A tyrosine lies at the heart of this helical site, with a phenylalanine one turn away, a hydrophobic patch alongside and charged residues around the rim. The target is an HPt domain-containing protein from Aquificota, and the binder is a nanobody. All structures and effects on binding described here come from computation, not experiment.

Target sequence: MQMDADFKIGYELLKKFREQIEAMANAQNETELIELVEEIKEPIRNAAYRIKFGNGPLKEELFNNLAVMVREFREYSNPEELKNSAKKIVEILDNLEAQVSA

Starting nanobody: EVQLVESGGGLVQAGGSLRLSCAASGRTSNVHVMGWFRQAPGKERTFVARIYLDDDSTYYADSVKGRFTISRDNAKNTVYLQMNSLKPEDTAIYYCAAIMFNEGGELVTYWGQGTQVTVSS

Structure prediction before any mutation:
């Protein structure tokens, strides 16, 4: 499955912030996690819409993890779930990048 | 809660133009996507156009590309659909949609009541 224009915009936006998403997955404390969330919450939310309305590889898994992150951005009620979803998003981005490079 | 009111529909001859408006009110600050859908008699509601409110980028159904233009006025919380070169096949009720994430991380869509567009040959 190829990326359509909407999906590609979302994918490229996530790649732009990949470093921060990975740092979020590895955050050592709540203060660090909150600072990273405040830095990237708007771009992540924007990408989620693009992935949802677009079509591309791994769309369902990618969107499901983005939706978890967006939910947790508002509440901070489950920081471990937020970090796990960030980790999965990085793995999906790496898989998608490998497909483009092949 | 977001309320949407469409206007600008009517009867027009093929080849003509109409401009639809959609005024949004209520808790609009979290709305990220607005768009237009249409429903012809006896058919399901189908996508026409959307606009992303962060960068004003737009996306269109193939059947309307080059003829319809979605735009917005941020100061008025209003989205427009300029419909040119209208065809009888464009006859439908046109619905405005506003889309945002709720607290549960789920996308929700708010719909207007619809405005009728009738294109005669």
């Amino acid at each position: 499955m190829q990326m359509d224009a909407d999906f590609k915009i979302g994918y490229e936006l996530l790649k732009k912030f990949r470093e921060q998403i990975e740092a979020m997955a590895n955050a050592q404390n709540e203060t660090e996690l909150i600072e990273l969330v405040e830095e990237i919450k708007e771009p992540i939310r924007n990408a989620a819409y693009r992935i949802k309305f677009g079509n591309g590889p791994l769309k369902e898994e990618l969107f499901n993890n983005l939706a978890v992150m967006v939910r947790e951005f508002r509440e901070y009620s489950n920081p471990e779930e937020l970090k796990n979803s960030a980790k999965k998003i990085v793995e999906i981005l790496d898989n998608l990048e490998a497909q483009v490079s092949a | 809660e977001v309320q949407l009111v469409e206007s600008g529909g009517g009867l027009v001859q093929a080849g003509g133009s109409l401009r639809l408006s959609c005024a949004a009110s209520g808790r609009t600050s979290n709305v990220h996507v607005m768009g237009w859908f249409r429903q012809a008699p006896g058919k399901e509601r189908t996508f026409v156009a959307r606009i992303y409110l962060d960068d004003d980028s737009t996306y269109y159904a193939d059947s309307v590309k080059g003829r319809f233009t979605i735009s917005r006025d941020n100061a008025k919380n209003t989205v427009y659909l300029q419909m040119n070169s209208l065809k009888p096949e464009d006859t439908a009720i046109y619905y405005c949609a506003a889309i945002m994430f709720n607290e549960g991380g789920e996308l929700v869509t708010y719909w207007g009541q619809g405005t009728q567009v009738t294109v005669s040959s």

Numbering runs sequentially along each chain, without an antibody scheme. At the start, the nanobody's H32 and V33 (CDR1) and F101 and L107 (CDR3) surround that tyrosine, target Y49, while CDR2 makes polar contacts with target D6, N46 and R50. Both chains have an R50. Each mutant is made from the best nanobody so far, the incumbent, and compared with it.

Is V33L a favourable change for binding the target? No, it is predicted to be unfavourable. The CDR1 valine rests against target Y49, whereas leucine leans on target F53, which loses its packing with binder R50. The longer side chain may crowd its neighbours.

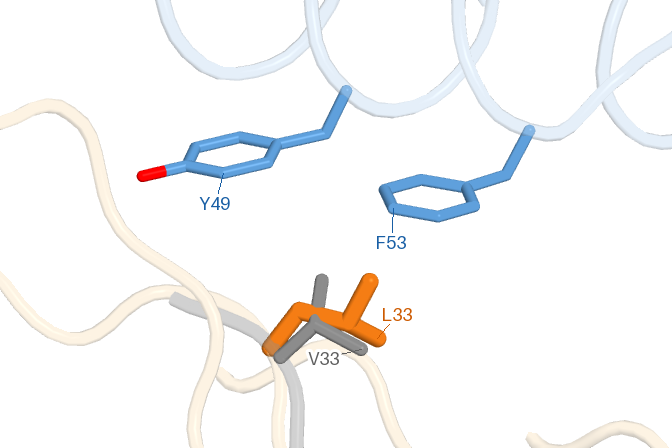
V33L beside target Y49 and F53, with the old side chain gray, the new one orange and target residues blue. Here and below, any dashes link polar atoms that lie close in one sampled model; only those that persist from model to model count as bonds in the text.

What happens to binding in the Y52R/D55S mutant? It is predicted to fall sharply. In the incumbent's CDR2, Y52 hydrogen-bonds to target D6 and lies against target R50, which forms a salt bridge with binder D55. The mutant cannot be placed reliably on the target, and neither substitution can be blamed alone.

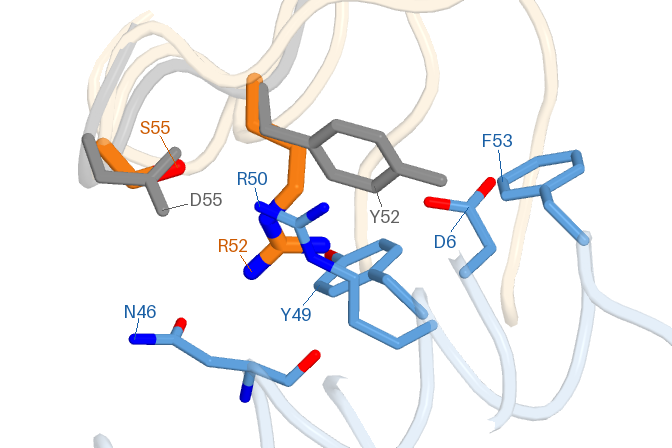
Y52R/D55S laid onto the earlier design's pose, with target D6, N46, Y49, R50 and F53.

What is the verdict on D55E? Strongly detrimental, by prediction. Glutamate adds one methylene to this CDR2 side chain and keeps the salt bridge to target R50, so the contacts do not explain the drop.

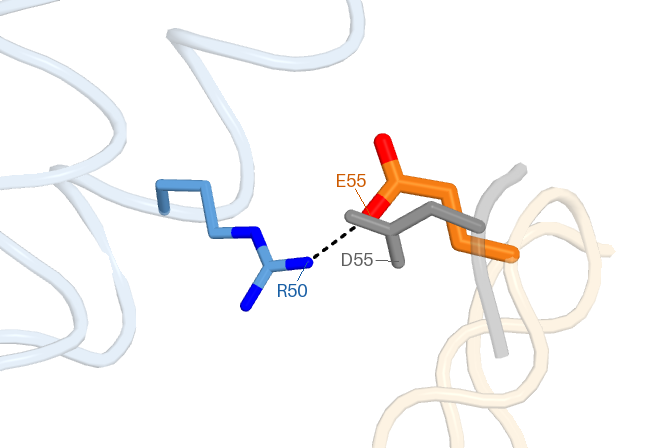
D55E beside target R50.

Gain, loss or no change from I99F/E103R? A large predicted gain, and this mutant becomes the incumbent. In CDR3, E103 sits near the like-charged target E75, whereas arginine forms a salt bridge with it, despite the nearby target R74. Phenylalanine at 99 keeps isoleucine's contact with target F53, now ring against ring, and binder H32 shifts from target N46 to R45. Charge pairing and aromatic packing may both help, but their shares are not separated here.

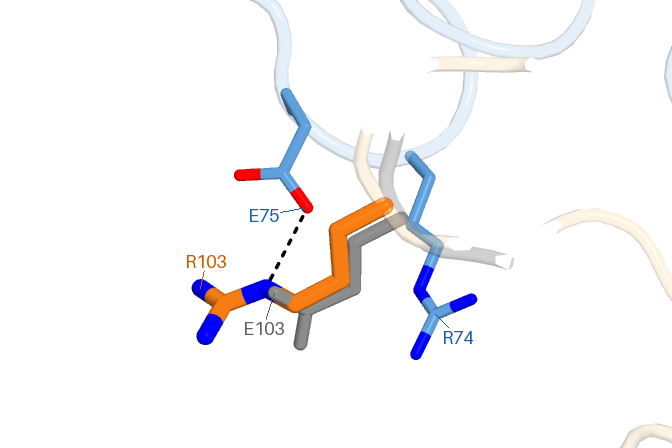
E103R with target R74 and E75.

Does F99S favour binding? No, the computed effect is unfavourable. Serine still touches target F53, but offers far less nonpolar surface, and binder H32 loses its hold on target R45. This suggests that the ring at 99 is useful in its own right.

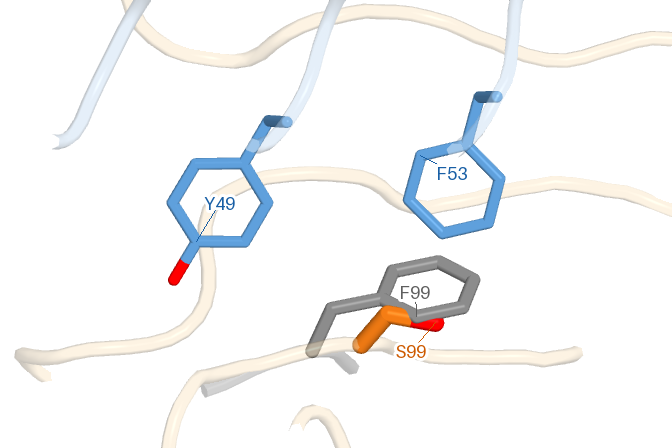
F99S with target Y49 and F53.

How does binding respond to Y52W? It is expected to go down steeply. Tryptophan spreads across target D6, Y49, R50 and F53, but gives up tyrosine's hydrogen bond to target D6. Broader contact apparently cannot replace a well-placed hydroxyl, or the larger ring fits poorly.

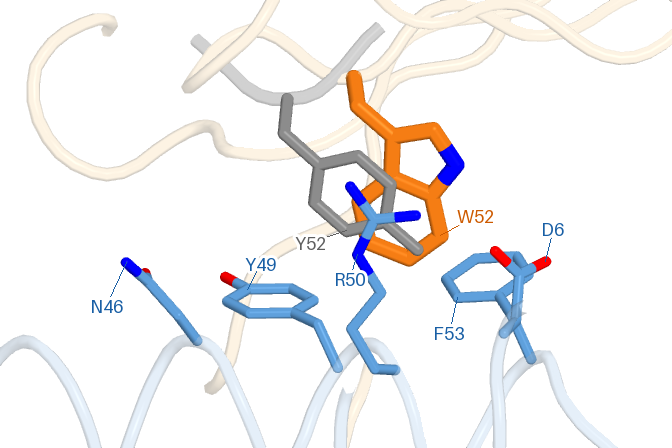
Y52W among target D6, N46, Y49, R50 and F53.

How should F99V/F101L be judged? As highly detrimental to modelled binding. Binder F101 reaches target R45, A48, Y49, F63 and V70, and of these leucine retains only V70. Valine at 99 touches target Y49, K52 and F53, while binder R103 loses its salt bridge. An underfilled hydrophobic patch is a plausible cause, though two rings are removed together.

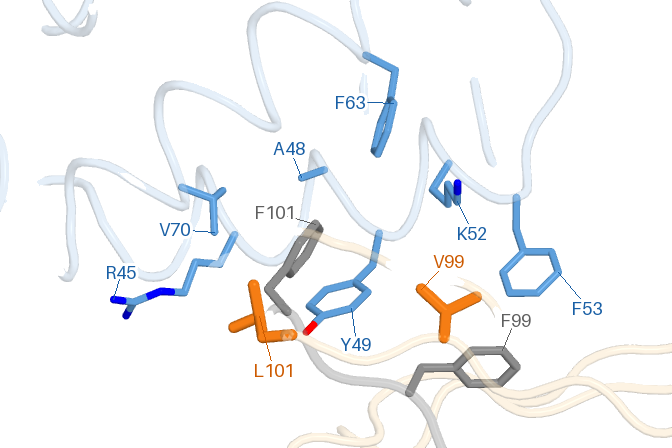
F99V/F101L with target R45, A48, Y49, K52, F53, F63 and V70.

Does N30E/R50G bring a gain, a loss or no change? A large computed loss. In CDR1, glutamate turns a marginal contact into a salt bridge with target R74. In CDR2, glycine gives up arginine's salt bridge to target D6 and its packing on target F53, and binder Y52 loses its hydrogen bond to D6 too. The losses probably outweigh the new charge pair.

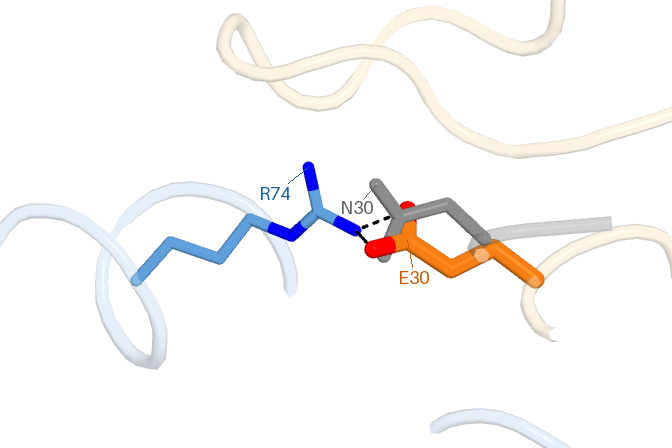
N30E beside target R74.

Is H32G a change for the better? Yes, it is predicted to be favourable, and it joins I99F/E103R in the incumbent. Histidine packs against and hydrogen-bonds to target R45 and Y49, whereas glycine bonds to Y49 through its backbone. Binder Y52 now packs against target Y49, and binder D54 against target N46, so removing the side chain may let CDR2 settle closer.

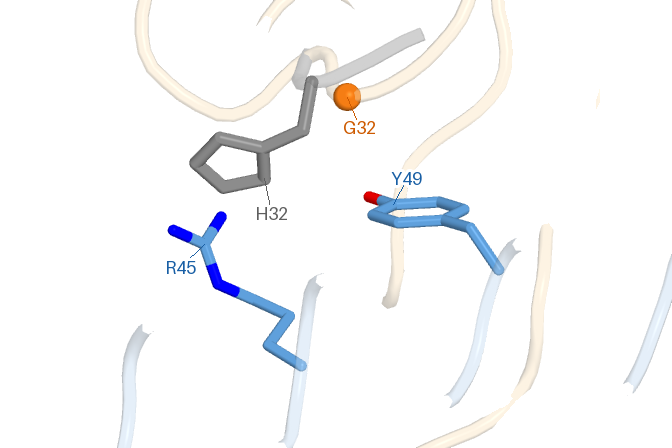
H32G with target R45 and Y49.

Where does binding go with G105I? Far down, according to the prediction. The CDR3 glycine only grazes target A67 and R71. Isoleucine presses on both and on target V68, but binder R103 loses its packing against target R74 and E75. The loop may need glycine's small size or backbone freedom.

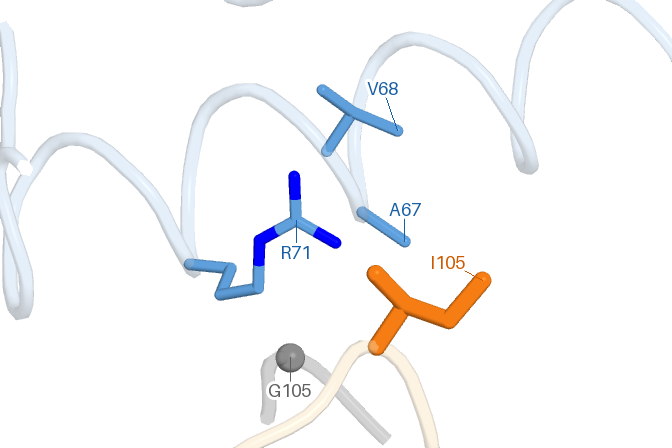
G105I with target A67, V68 and R71.

What is the verdict on N30S? Neutral in the prediction, so the incumbent stays. Either side chain merely brushes target Y49. The salt bridge from binder R103 to target E75 disappears without evident cost, a caution against crediting that pair too heavily.

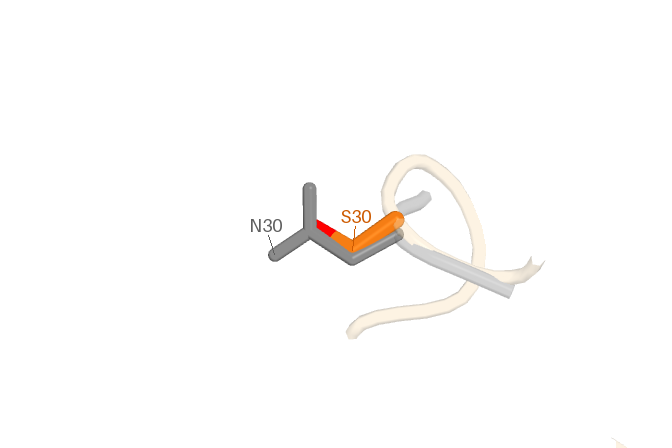
N30S, with no target residue close enough to be drawn.

Gain, loss or no change from R50F/S57N? A predicted loss. Phenylalanine preserves packing on target F53, but lacks arginine's salt bridge to target D6 and its hydrogen bond to the F53 backbone. Also in CDR2, asparagine drops serine's hydrogen bond to target R50. Either substitution could account for the decline.

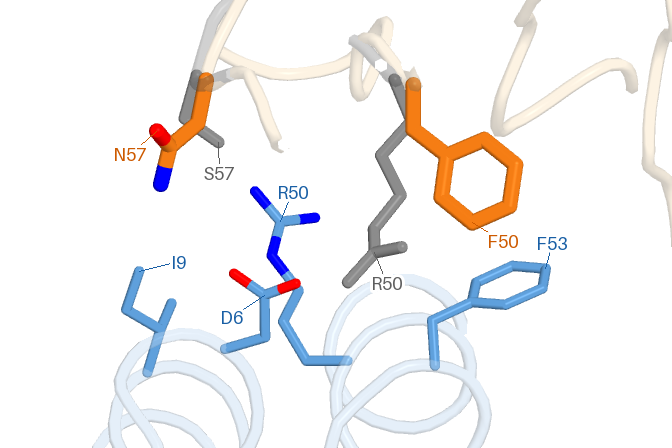
R50F/S57N with target D6, I9, R50 and F53.

Would you call F101A/G105V favourable? No, it is computed to be very unfavourable, and no dependable bound arrangement emerges. Alanine removes the ring that covers target A48, Y49, F63 and V70, while valine adds bulk where glycine skims target A67 and R71. Both echo earlier setbacks, and either may be responsible.

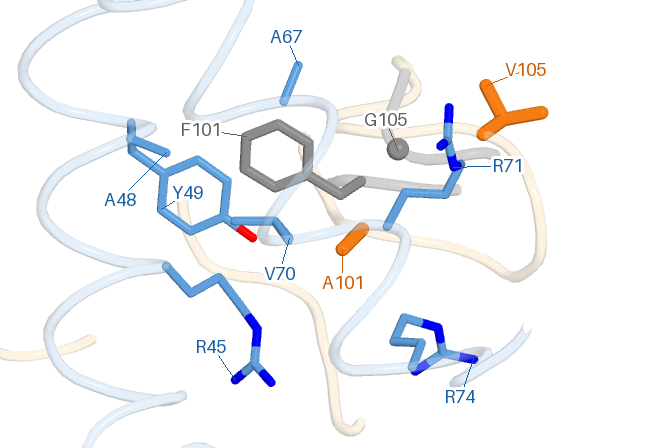
F101A/G105V with target R45, A48, Y49, A67, V70, R71 and R74.

What does R50K/G105N do to binding? It is expected to lower it greatly. Lysine keeps the salt bridge to target D6 but loses arginine's contacts with target F53. Asparagine at 105 settles against target A67 and R71, while binder F101 and R103 each lose some packing. As with isoleucine, a side chain at 105 may disturb CDR3, though the lysine could matter too.

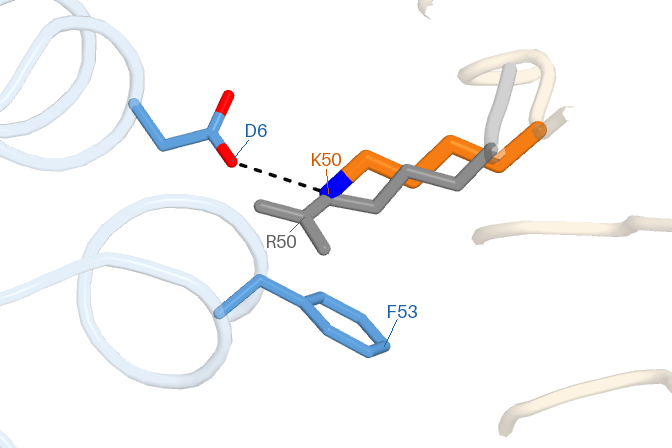
R50K with target D6 and F53.

How does Y59F rate? Neutral for predicted binding, and it is not carried forward. Both rings lie against target D6, so the hydroxyl of this CDR2 tyrosine seems dispensable.

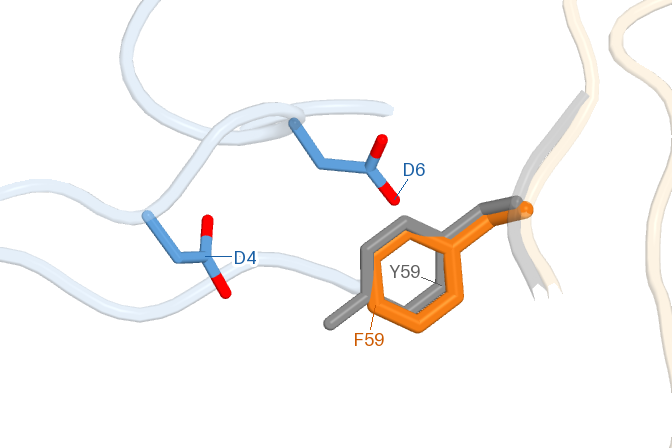
Y59F with target D4 and D6.

Is G32Y/G105W a gain, a loss or neither? A large predicted loss. Bulky rings replace one glycine whose backbone bonds to target Y49 and another close to target A67 and R71. Crowding is a reasonable guess, but the mutant has no trustworthy placement from which to confirm it.

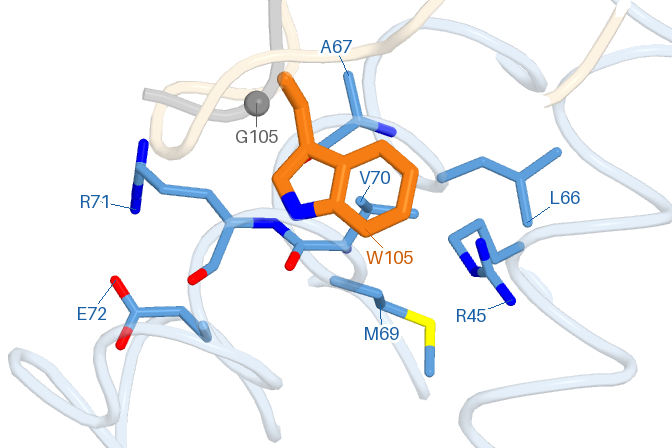
G105W laid onto the earlier design's pose, with target R45, L66, A67, M69, V70, R71 and E72.

Does R50N help the nanobody bind? No, the modelled change is unfavourable. Asparagine makes only glancing contact with target F53 and no salt bridge to target D6, and binder R103 also parts from target E75. Made alone, this substitution suggests that arginine's reach and charge matter at binder position 50.

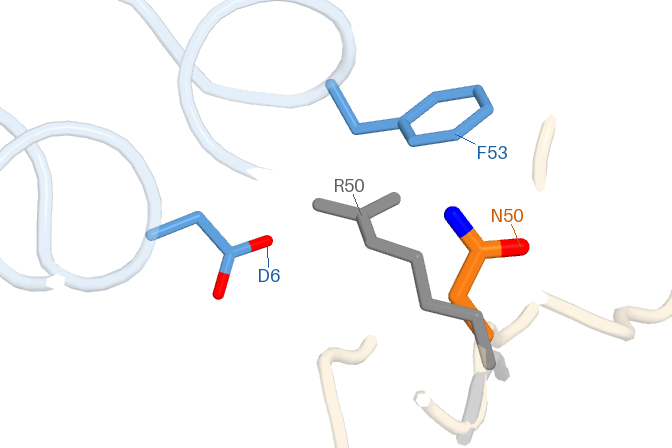
R50N with target D6 and F53.

What happens to binding with N30E/D54Y? It is predicted to stay about level, and the incumbent is kept. Glutamate at 30 again pairs with target R74. Tyrosine at 54 trades aspartate's salt bridge to target R50 and hydrogen bond to target N46 for packing along target E42, P43 and N46. The two effects may cancel, or both may be small.

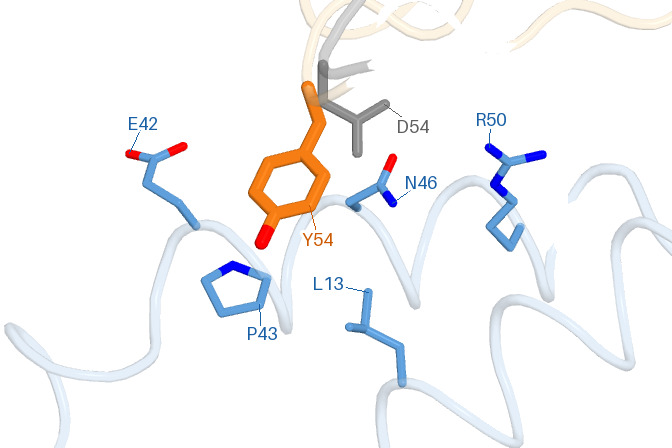
D54Y with target L13, E42, P43, N46 and R50.

What is the verdict on D55R? Neutral, as computed, so D55 remains. A salt bridge to target R50 gives way to two neighbouring positive charges. The contacts do not explain why this is tolerated when the conservative D55E fares so badly.

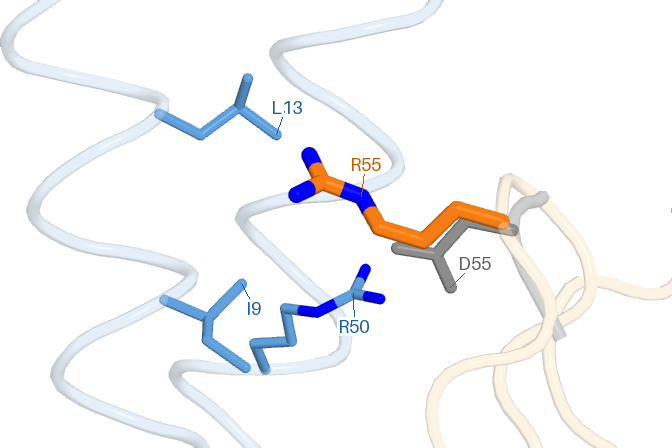
D55R with target I9, L13 and R50.

The best design overall carries H32G/I99F/E103R. It is predicted to bind far better than the starting nanobody, with a confidently modelled interface.

Final sequence: EVQLVESGGGLVQAGGSLRLSCAASGRTSNVGVMGWFRQAPGKERTFVARIYLDDDSTYYADSVKGRFTISRDNAKNTVYLQMNSLKPEDTAIYYCAAFMFNRGGELVTYWGQGTQVTVSS

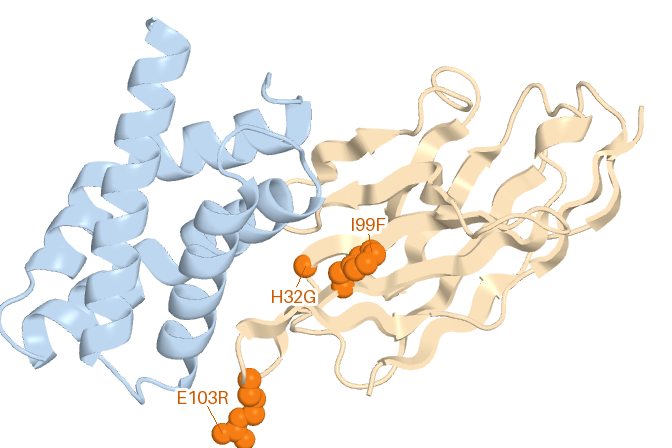
The whole final complex, with the target pale blue, the binder pale orange and the side chains that differ from the start as orange spheres.

The predictions favour a binder that surrounds target Y49 and F53 with aromatic and nonpolar side chains. Phenylalanine at 101 covers the patch formed by target A48, Y49, F63 and V70, phenylalanine at 99 meets target F53, and valine suits 33 better than leucine does. In CDR2, they favour arginine at 50 and tyrosine at 52, each combining packing with a polar bond to target D6. Arginine at 103 complements target E75, although its benefit is never isolated. Glycine is preferred at 32 and 105.

The changes to avoid are added bulk at 33, 52 or 105, smaller side chains in place of the CDR3 phenylalanines, replacement of binder R50 and, for unclear reasons, glutamate at 55. Serine at 30, arginine at 55 and phenylalanine at 59 are tolerated. On this surface, extra contact does not reliably improve predicted binding, and leaving room can serve better than filling it.